Changes to an antibody Fv against an RCK C-terminal domain-containing protein

The target is an RCK C-terminal domain-containing protein from Actinomycetota.

Target sequence: MIIDESREPRLQIDEAEPFRIDGARVIRDIERSTLTDIRRHGAPFELPVGARVTLWAGPNVIFVGKAVDEHHVLDLLSTESDDDLAGDEII

Starting heavy (HC) and light (LC) variable domains, each numbered sequentially: VH: QVQLQQSGTELKKPGASVKISCKATGYTITSGFLEWIKQRPGHGLEWIGEIYPKKGYTNYNENFKGKATFTANTSSNTVYMQLSSLTSEDSAVYYCARELRPLFLAYWGQGTLVTVSA VL: DIVMTQSQKFMSTSVGDRVSVTCKASQNIVGVLAWYQEKPGQSPKTLIYSASNRYSGVPDRFTGSASGTDFTLTITNVQSEDLAEYFCQQAFSNTYTFGGGTKLEIK

Folding the sequences together gives this model.
Amino acid sequence: MIIDESREPRLQIDEAEPFRIDGARVIRDIERSTLTDIRRHGAPFELPVGARVTLWAGPNVIFVGKAVDEHHVLDLLSTESDDDLAGDEII
Amino acid sequence: QVQLQQSGTELKKPGASVKISCKATGYTITSGFLEWIKQRPGHGLEWIGEIYPKKGYTNYNENFKGKATFTANTSSNTVYMQLSSLTSEDSAVYYCARELRPLFLAYWGQGTLVTVSA
Amino acid sequence: DIVMTQSQKFMSTSVGDRVSVTCKASQNIVGVLAWYQEKPGQSPKTLIYSASNRYSGVPDRFTGSASGTDFTLTITNVQSEDLAEYFCQQAFSNTYTFGGGTKLEIK
């Protein structure tokens, strides 16, 4: 799913004020979901590792997760039987 | 069958240090964040901080900066917490916990009792 | 820090009853809240994540709900094994905080 400017996207890092971004990409997999390709001012936005990241589309929250590297936020869904790959590289 | 096995009970004197281990089985510690929690009777649960070994990332609750230090040994799949300059306020049960869907603590260790007395 | 307040420290109920444990956040946490159960002599277990999602293996008599900054864990058809302390926890900020806990006694 591509999030572009028409959705009024804002990114929130931890409890800081949300800020406008140009867009991002949300990949929803049955086992895990990823927020990536975040752009601001026409350029890739680099995330602080470990940051809590919330993606807003107008008033609505559409993704919540933690940054696992400078470019990827993970929302990991794990079960007790399928946990062995939960935190490995998804990309 | 994810399990977190913590080291045993510690009896310490004020001013000493203690190092608590948290050995993971059923997953690799580089795959996610591991949290440390303090529990004292009458004070509830207190988050100490977290470690993400893959990136060498640590994040400490401000109240525990200078008190707690996290390290990891990926070869033994074990995370450690060291508590320094122990006082009676450090007497507690300490838990390690694995965070899943980054925002909840799915698997908890059995806890490590630390008692600090003169 | 985000303060999580559980105003009821103790609650008493009977088998078969319905009980609600409440938790209030000091600011908007956008539903990023978990509920934990700690039975005597056991480590905490996750009941609810993201305010209303039951964790795997949790009986459906446990229900989480939210209204603004007010969060509720509701237990229907209370069973004797529900004797425990219940904690809320927010994970919205980079400093996780817990509520003070609510001890549930079963008569």
């Amino acid at each position: 799913m591509i999030i572009d400017e028409s959705r009024e996207p804002r990114l929130q890092i931890d409890e800081a004020e949300p800020f406008r971004i140009d867009g991002a990409r949300v990949i929803r997999d049955i086992e895990r979901s990823t927020l990536t390709d975040i752009r601001r001012h026409g350029a890739p936005f680099e995330l602080p590792v470990g940051a809590r990241v919330t993606l807003w589309a107008g008033p609505n929250v559409i993704f919540v997760g933690k940054a696992v590297d400078e470019h990827h936020v993970l929302d990991l869904l794990s079960t007790e039987s399928d946990d062995d790959l939960a935190g490995d590289e998804i990309i | 069958q994810v399990q977190l096995q913590q080291s045993g009970t510690e009896l310490k004197k004020p001013g000493a240090s203690v190092k608590i281990s948290c050995k993971a089985t059923g997953y690799t510690i580089t795959s996610g964040f591991l949290e440390w929690i303090k529990q004292r009777p009458g004070h509830g649960l207190e988050w100490i901080g977290e470690i993400y070994p893959k990136k060498g990332y640590t994040n400490y609750n401000e109240n525990f900066k200078g008190k707690a230090t996290f390290t990891a040994n990926t070869s033994s799949n074990t995370v450690y917490m060291q508590l320094s300059s122990l006082t009676s306020e450090d007497s507690a049960v300490y838990y390690c916990a694995r965070e899943l869907r980054p925002l909840f603590l799915a698997y908890w260790g059995q806890g490590t009792l630390v008692t600090v007395s003169a | 820090d985000i303060v999580m307040t559980q105003s009821q420290k103790f609650m008493s109920t009977s088998v078969g009853d319905r009980v609600s444990v409440t938790c209030k956040a000091s600011q908007n946490i956008v539903g990023v809240l978990a509920w934990y159960q700690e039975k005597p002599g056991q480590s905490p277990k996750t009941l609810i994540y993201s305010a209303s999602n039951r964790y795997s293996g949790v009986p459906d008599r446990f229900t989480g709900s939210a209204s603004g900054t007010d969060f509720t864990l509701t237990i229907t058809n209370v069973q004797s094994e529900d004797l425990a302390e219940y904690f809320c926890q927010q994970a919205f900020s980079n400093t996780y905080t817990f509520g003070g806990g609510t001890k549930l006694e079963i008569k």

All structures and binding effects here come from computation, and none from measurement.

Trial 1. The changes are HC p.Phe104Val + LC p.Asn94Tyr. HC Phe104, in CDR-H3, has no steady target contact, while LC Asn94, in CDR-L3, rests on target Asp14. The predicted hold on the target is far looser. No reliable pose emerges, and neither change can be singled out. The starting design remains the parent.

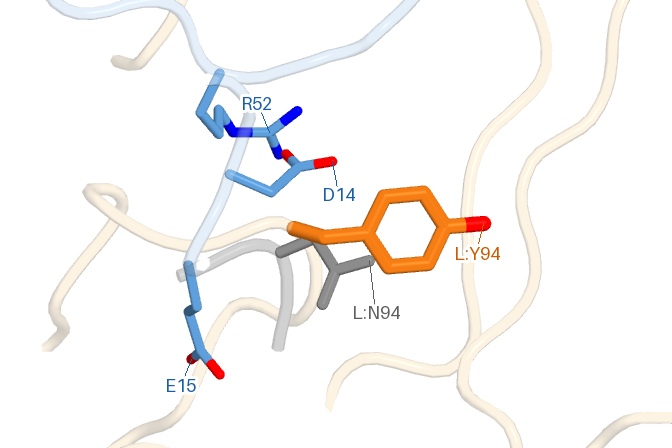
LC p.Asn94Tyr near target Asp14, Glu15 and Arg52, with the old side chain gray, the new one orange and target residues blue. Dashes in these pictures mark polar contacts in a single prediction; some don't hold up in repeat predictions, and the text doesn't count them.

Trial 2. HC p.Leu100Gly removes a CDR-H3 side chain that only grazes target Leu76. For this variant, predicted affinity improves. The glycine makes no steady contact, but the pose shifts and HC Leu103 comes to lie against target Lys66. Less bulk or a freer backbone may let the loop settle better. This becomes the parent.

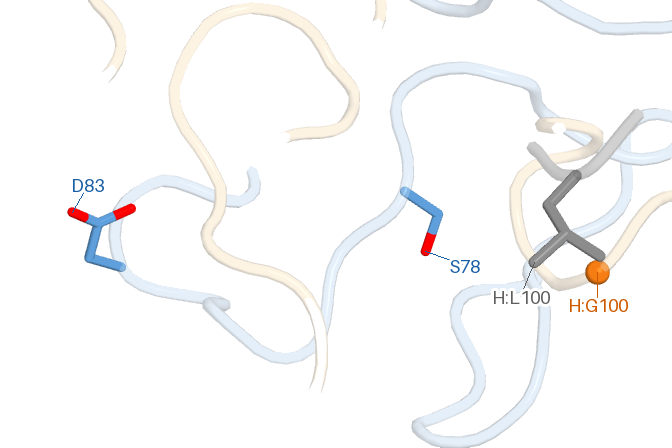
HC p.Leu100Gly with target Ser78 and Asp83.

Trial 3. In HC p.Pro102Arg + LC p.Phe92Gln, the CDR-H3 proline lies against target Asp75 and Leu76, and the CDR-L3 phenylalanine brushes target Gln12, Arg52 and Thr54. Computed affinity increases greatly relative to the parent. The pose shifts again: HC Arg102 packs against target Val64 and Leu85 and makes a backbone hydrogen bond with Asp75. LC Gln92 hydrogen-bonds to the backbone of target Asp14 and contacts Asp14 and Glu15. HC Arg101 now pairs backbone to backbone with target Leu76, touches Leu77 and forms a salt bridge with Asp84, while CDR-H2 gives up contacts with target Val49 and Glu70.

Arginine offers a long aliphatic stem and the backbone NH that proline lacks, and glutamine plausibly suits an acidic loop better than phenylalanine. Their shares cannot be separated, and both are carried forward.

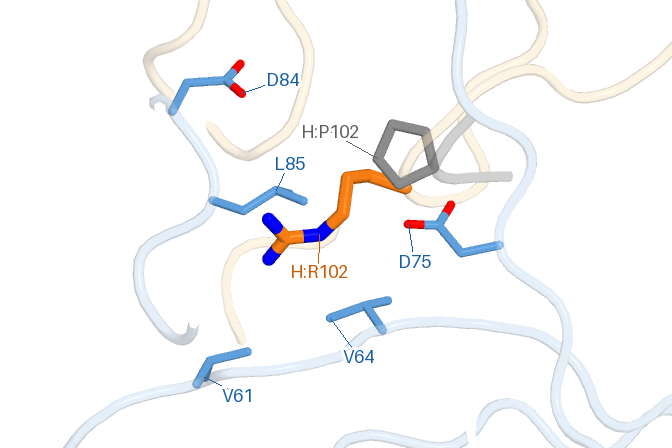
HC p.Pro102Arg, with the old binder laid onto the new pose, near target Val64, Asp75 and Leu85.

Trial 4. HC p.Arg98Trp + LC p.Asn94Glu replaces an arginine at the base of CDR-H3, just reaching target Leu76, and an asparagine now lying against target Arg52. The modelled effect on binding is detrimental. HC Trp98 contacts target Leu77 and HC Arg102 gains a salt bridge with Asp75, but LC Glu94 sits close to target Asp14. Repulsion between these carboxylates is a likely cost, though the tryptophan may contribute. The parent stays.

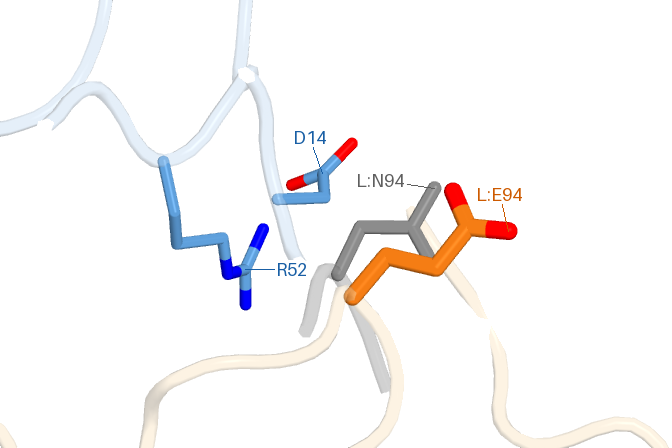
LC p.Asn94Glu with target Asp14 and Arg52.

Trial 5. HC p.Glu99Pro + HC p.Gly100Met alters adjacent CDR-H3 residues. The glutamate forms a salt bridge with target Lys66, and the glycine skims target Asp75 and Leu76. Following these changes, predicted binding is severely impaired, with no dependable pose. Losing the charge pair, stiffening the backbone or restoring bulk at HC position 100 could each be responsible. Neither is kept.

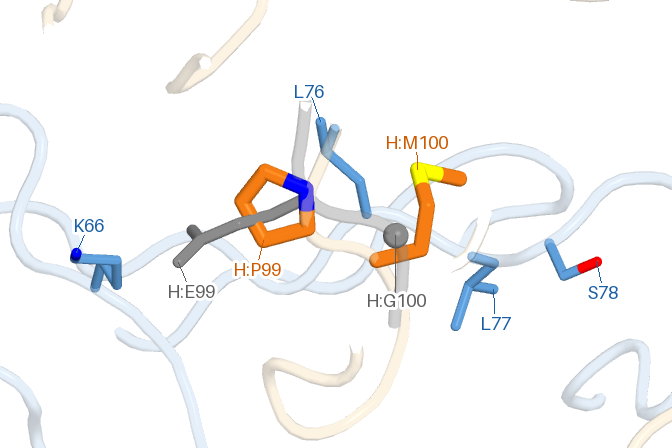
HC p.Glu99Pro + HC p.Gly100Met near target Lys66, Leu76, Leu77 and Ser78.

Trial 6. LC p.Ser93Trp enlarges a CDR-L3 residue that makes a backbone hydrogen bond with target Arg52. The modelled hold is much looser. That bond survives and the indole reaches target Glu15, but neighboring LC Gln92 loses its hydrogen bond and packing with target Asp14 and Glu15. The ring probably crowds the glutamine off this loop, so the serine stays.

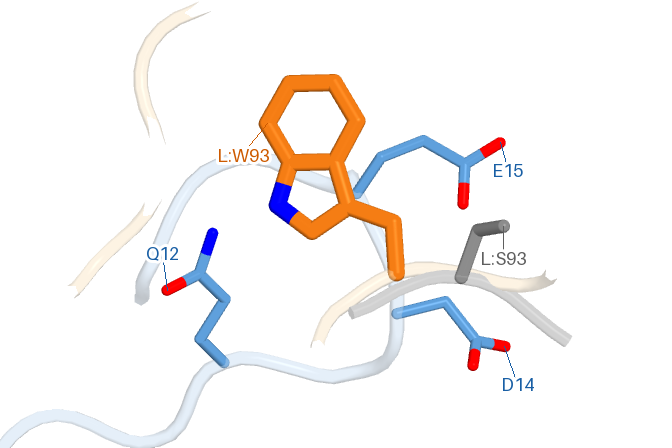
LC p.Ser93Trp with target Gln12, Asp14 and Glu15.

Trial 7. LC p.Tyr96Leu replaces a CDR-L3 tyrosine that lies against target Arg52 and hydrogen-bonds to both Arg52 and Lys66. For this variant, expected affinity declines. Leucine still touches the arginine but cannot supply either hydrogen bond, the likeliest cause. HC Glu99 picks up a salt bridge with target Arg52, apparently without compensating. The tyrosine is retained.

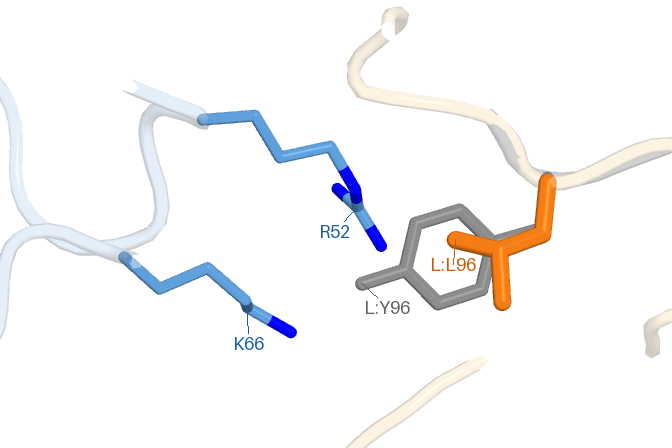
LC p.Tyr96Leu with target Arg52 and Lys66.

Trial 8. In HC p.Phe33Thr + HC p.Tyr52His, the CDR-H1 phenylalanine packs against target Gly50 and Lys66, and the CDR-H2 tyrosine against target Val68. Predicted affinity decreases sharply relative to the parent, and the pose is uncertain. Both replacements are smaller and may leave this patch poorly covered, though the pair cannot show which matters more. Both are dropped.

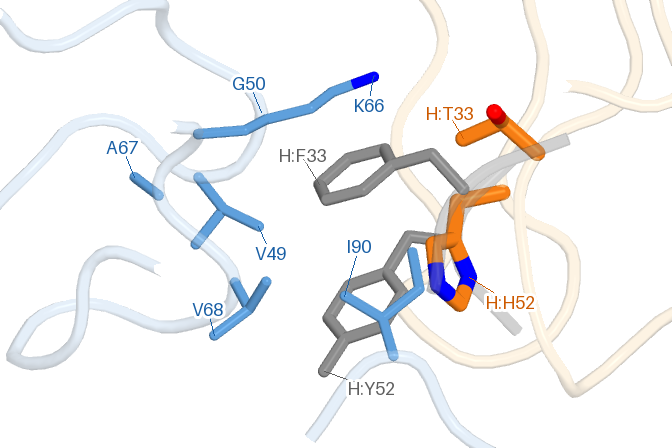
HC p.Phe33Thr + HC p.Tyr52His near target Val49, Gly50, Lys66 and Val68.

Trial 9. LC p.Val32Thr puts a hydroxyl in place of a methyl on a CDR-L1 residue touching target Val64. The computed effect on binding is about neutral. Threonine makes no steady contact, and LC Ser56 stops packing against target Glu80, suggesting that neither contact carries much weight. The parent is unchanged.

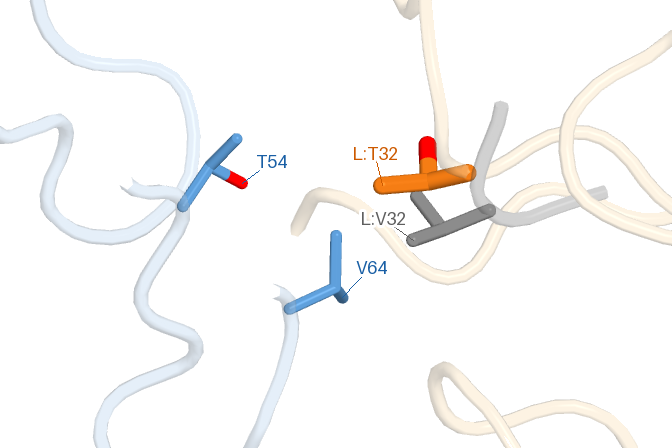
LC p.Val32Thr with target Thr54 and Val64.

Trial 10. HC p.Glu50Trp replaces the CDR-H2 glutamate that forms salt bridges with target Arg52 and Lys66. Following this change, modelled binding is badly impaired, and no convincing pose is found. A bulky neutral ring probably both deprives the two positive charges of a partner and obstructs their approach. The glutamate stays.

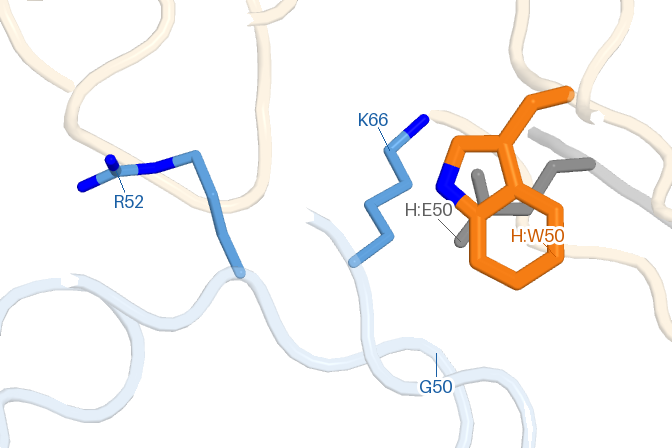
HC p.Glu50Trp with target Gly50, Arg52 and Lys66.

Trial 11. The changes are HC p.Phe33Tyr + LC p.Val30Phe. The phenylalanine covers target Gly50 and Lys66, and the valine, in CDR-L1, rests on target Trp56. The predicted hold is far looser, without a trustworthy pose. Both changes add bulk at existing contacts, so either might prevent a close fit. Neither is carried forward.

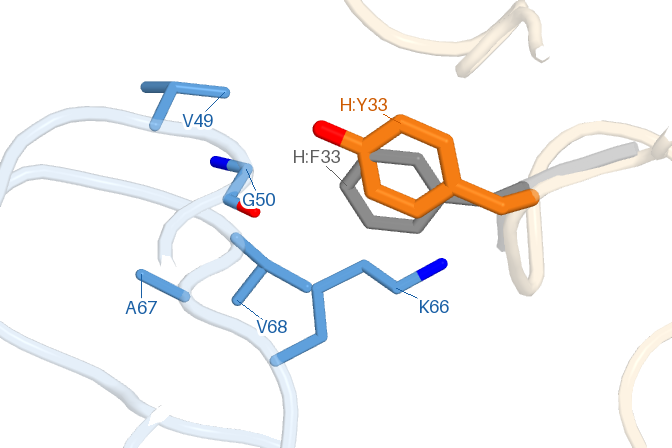
HC p.Phe33Tyr, with the variant laid onto the earlier design's pose, near target Gly50, Lys66 and Val68.

Trial 12. LC p.Asn53Asp adds a negative charge at a CDR-L2 position with no steady target contact. For this variant, computed affinity holds roughly steady. The aspartate also stays clear of the target, which probably explains the tolerance, although LC Ser56 again loses its packing with target Glu80. The parent stands.

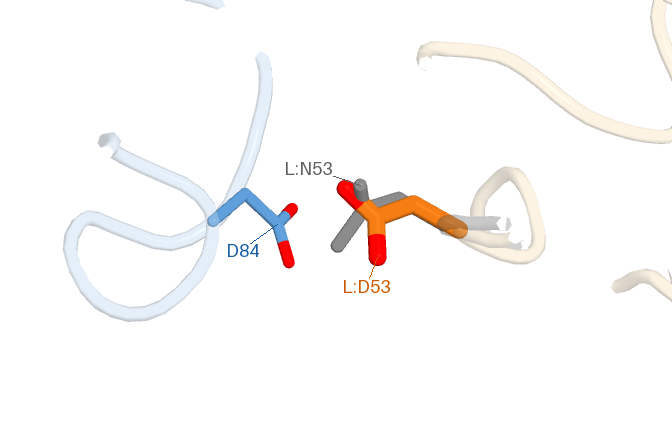
LC p.Asn53Asp with target Asp84.

Trial 13. HC p.Tyr52Pro removes the CDR-H2 ring lying on target Val68. Modelled affinity decreases greatly relative to the parent. Proline makes no steady contact, and HC Phe33 trades target Gly50 for Val68. The tyrosine may therefore help position its aromatic neighbor, and proline could also distort the loop. The change is discarded.

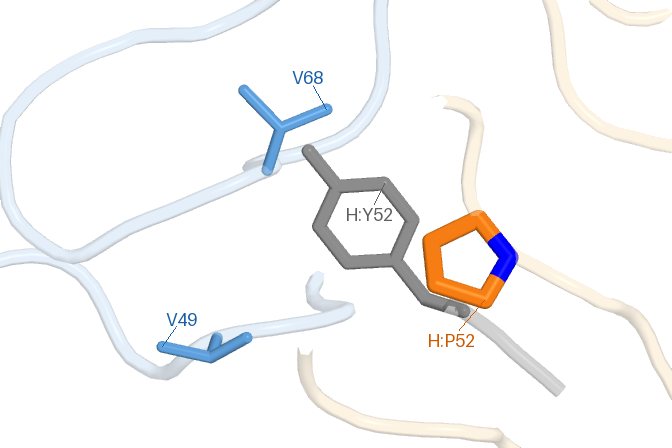
HC p.Tyr52Pro with target Val49 and Val68.

Trial 14. HC p.Arg101Gln neutralizes the CDR-H3 residue that pairs with the backbone of target Leu76, touches Leu77 and forms a salt bridge with Asp84. The predicted effect on binding is essentially neutral. Glutamine keeps the backbone bond and the packing, losing only the salt bridge, so the charge appears dispensable. The parent keeps its arginine.

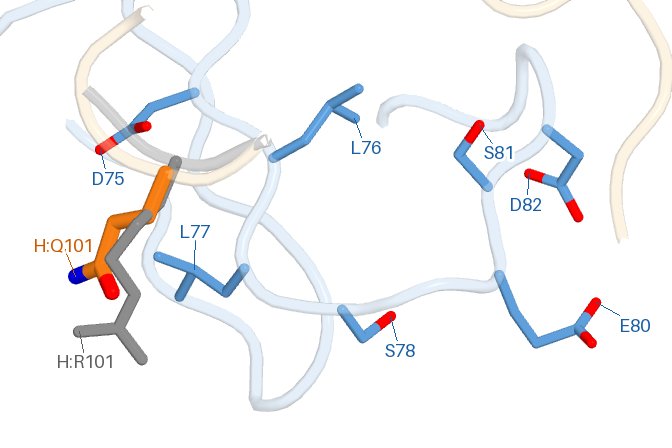
HC p.Arg101Gln with target Asp75, Leu76, Leu77 and Ser78.

Trial 15. HC p.Phe33Met puts a flexible hydrophobic side chain in place of the CDR-H1 ring on target Gly50 and Lys66. Following this change, computed binding is greatly impaired, and the pose is unreliable. Here the position is tested alone, and hydrophobicity seems insufficient. A flat, unsubstituted ring may fit best over the glycine and the lysine stem, which also agrees with the threonine and tyrosine variants. The phenylalanine stays.

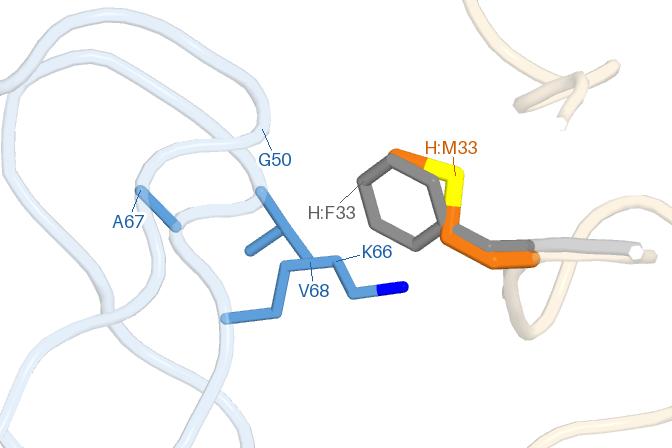
HC p.Phe33Met, with the variant laid onto the earlier design's pose, near target Gly50, Lys66 and Val68.

Trial 16. LC p.Ser93Gly strips the side chain from the CDR-L3 residue making a backbone hydrogen bond with target Arg52. The expected hold is neither appreciably tighter nor looser. The bond persists, and LC Gln92 keeps its own hydrogen bond while losing its packing on target Asp14 and Glu15. Taken with the tryptophan result, this suggests a position that works through its backbone and should stay small. The parent is retained.

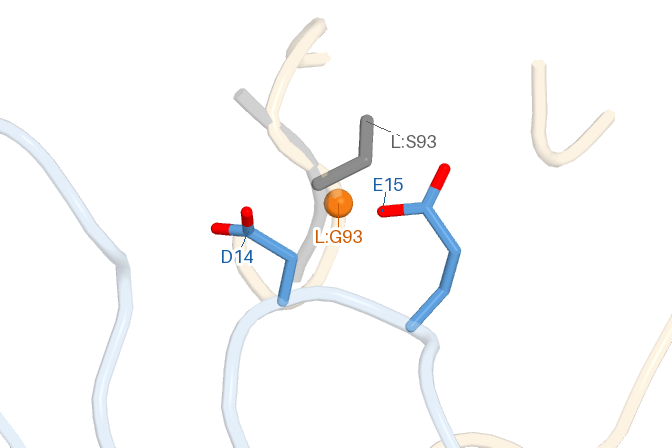
LC p.Ser93Gly with target Asp14 and Glu15.

The best design is that of trial 3, carrying HC p.Leu100Gly + HC p.Pro102Arg + LC p.Phe92Gln. It is predicted to bind far better than the starting design, with moderate confidence in the modelled interface.

Final sequences: VH: QVQLQQSGTELKKPGASVKISCKATGYTITSGFLEWIKQRPGHGLEWIGEIYPKKGYTNYNENFKGKATFTANTSSNTVYMQLSSLTSEDSAVYYCAREGRRLFLAYWGQGTLVTVSA VL: DIVMTQSQKFMSTSVGDRVSVTCKASQNIVGVLAWYQEKPGQSPKTLIYSASNRYSGVPDRFTGSASGTDFTLTITNVQSEDLAEYFCQQAQSNTYTFGGGTKLEIK

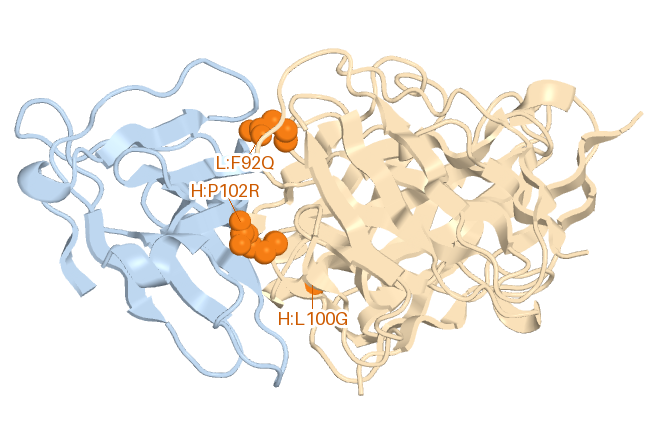
The whole final complex, with the target pale blue, the binder pale orange and side chains that differ from the start as orange spheres.

The predictions favor a binder that surrounds target Arg52 and Lys66 with carboxylates and hydrogen-bond partners, supplied here by HC Glu35, HC Glu50, HC Glu99 and LC Tyr96. Beside these, they favor aromatic cover, with HC Phe33 over target Gly50 and Lys66 and HC Tyr52 on target Val68.

In CDR-H3, they favor glycine at HC position 100, backbone hydrogen bonds with target Asp75 and Leu76, and aliphatic packing on target Val64 from HC Arg102 and HC Leu103. The acidic loop at target Asp14 and Glu15 seems best met by a neutral polar residue such as LC Gln92, though that change is only tested together with HC p.Pro102Arg. LC positions 32 and 53 and the charge at HC position 101 tolerate the changes tried.

The things to avoid, on these predictions, are removing the polar partners of target Arg52 and Lys66, replacing the rings at HC positions 33 and 52, adding bulk at LC position 93 and, less certainly, placing a negative charge beside target Asp14.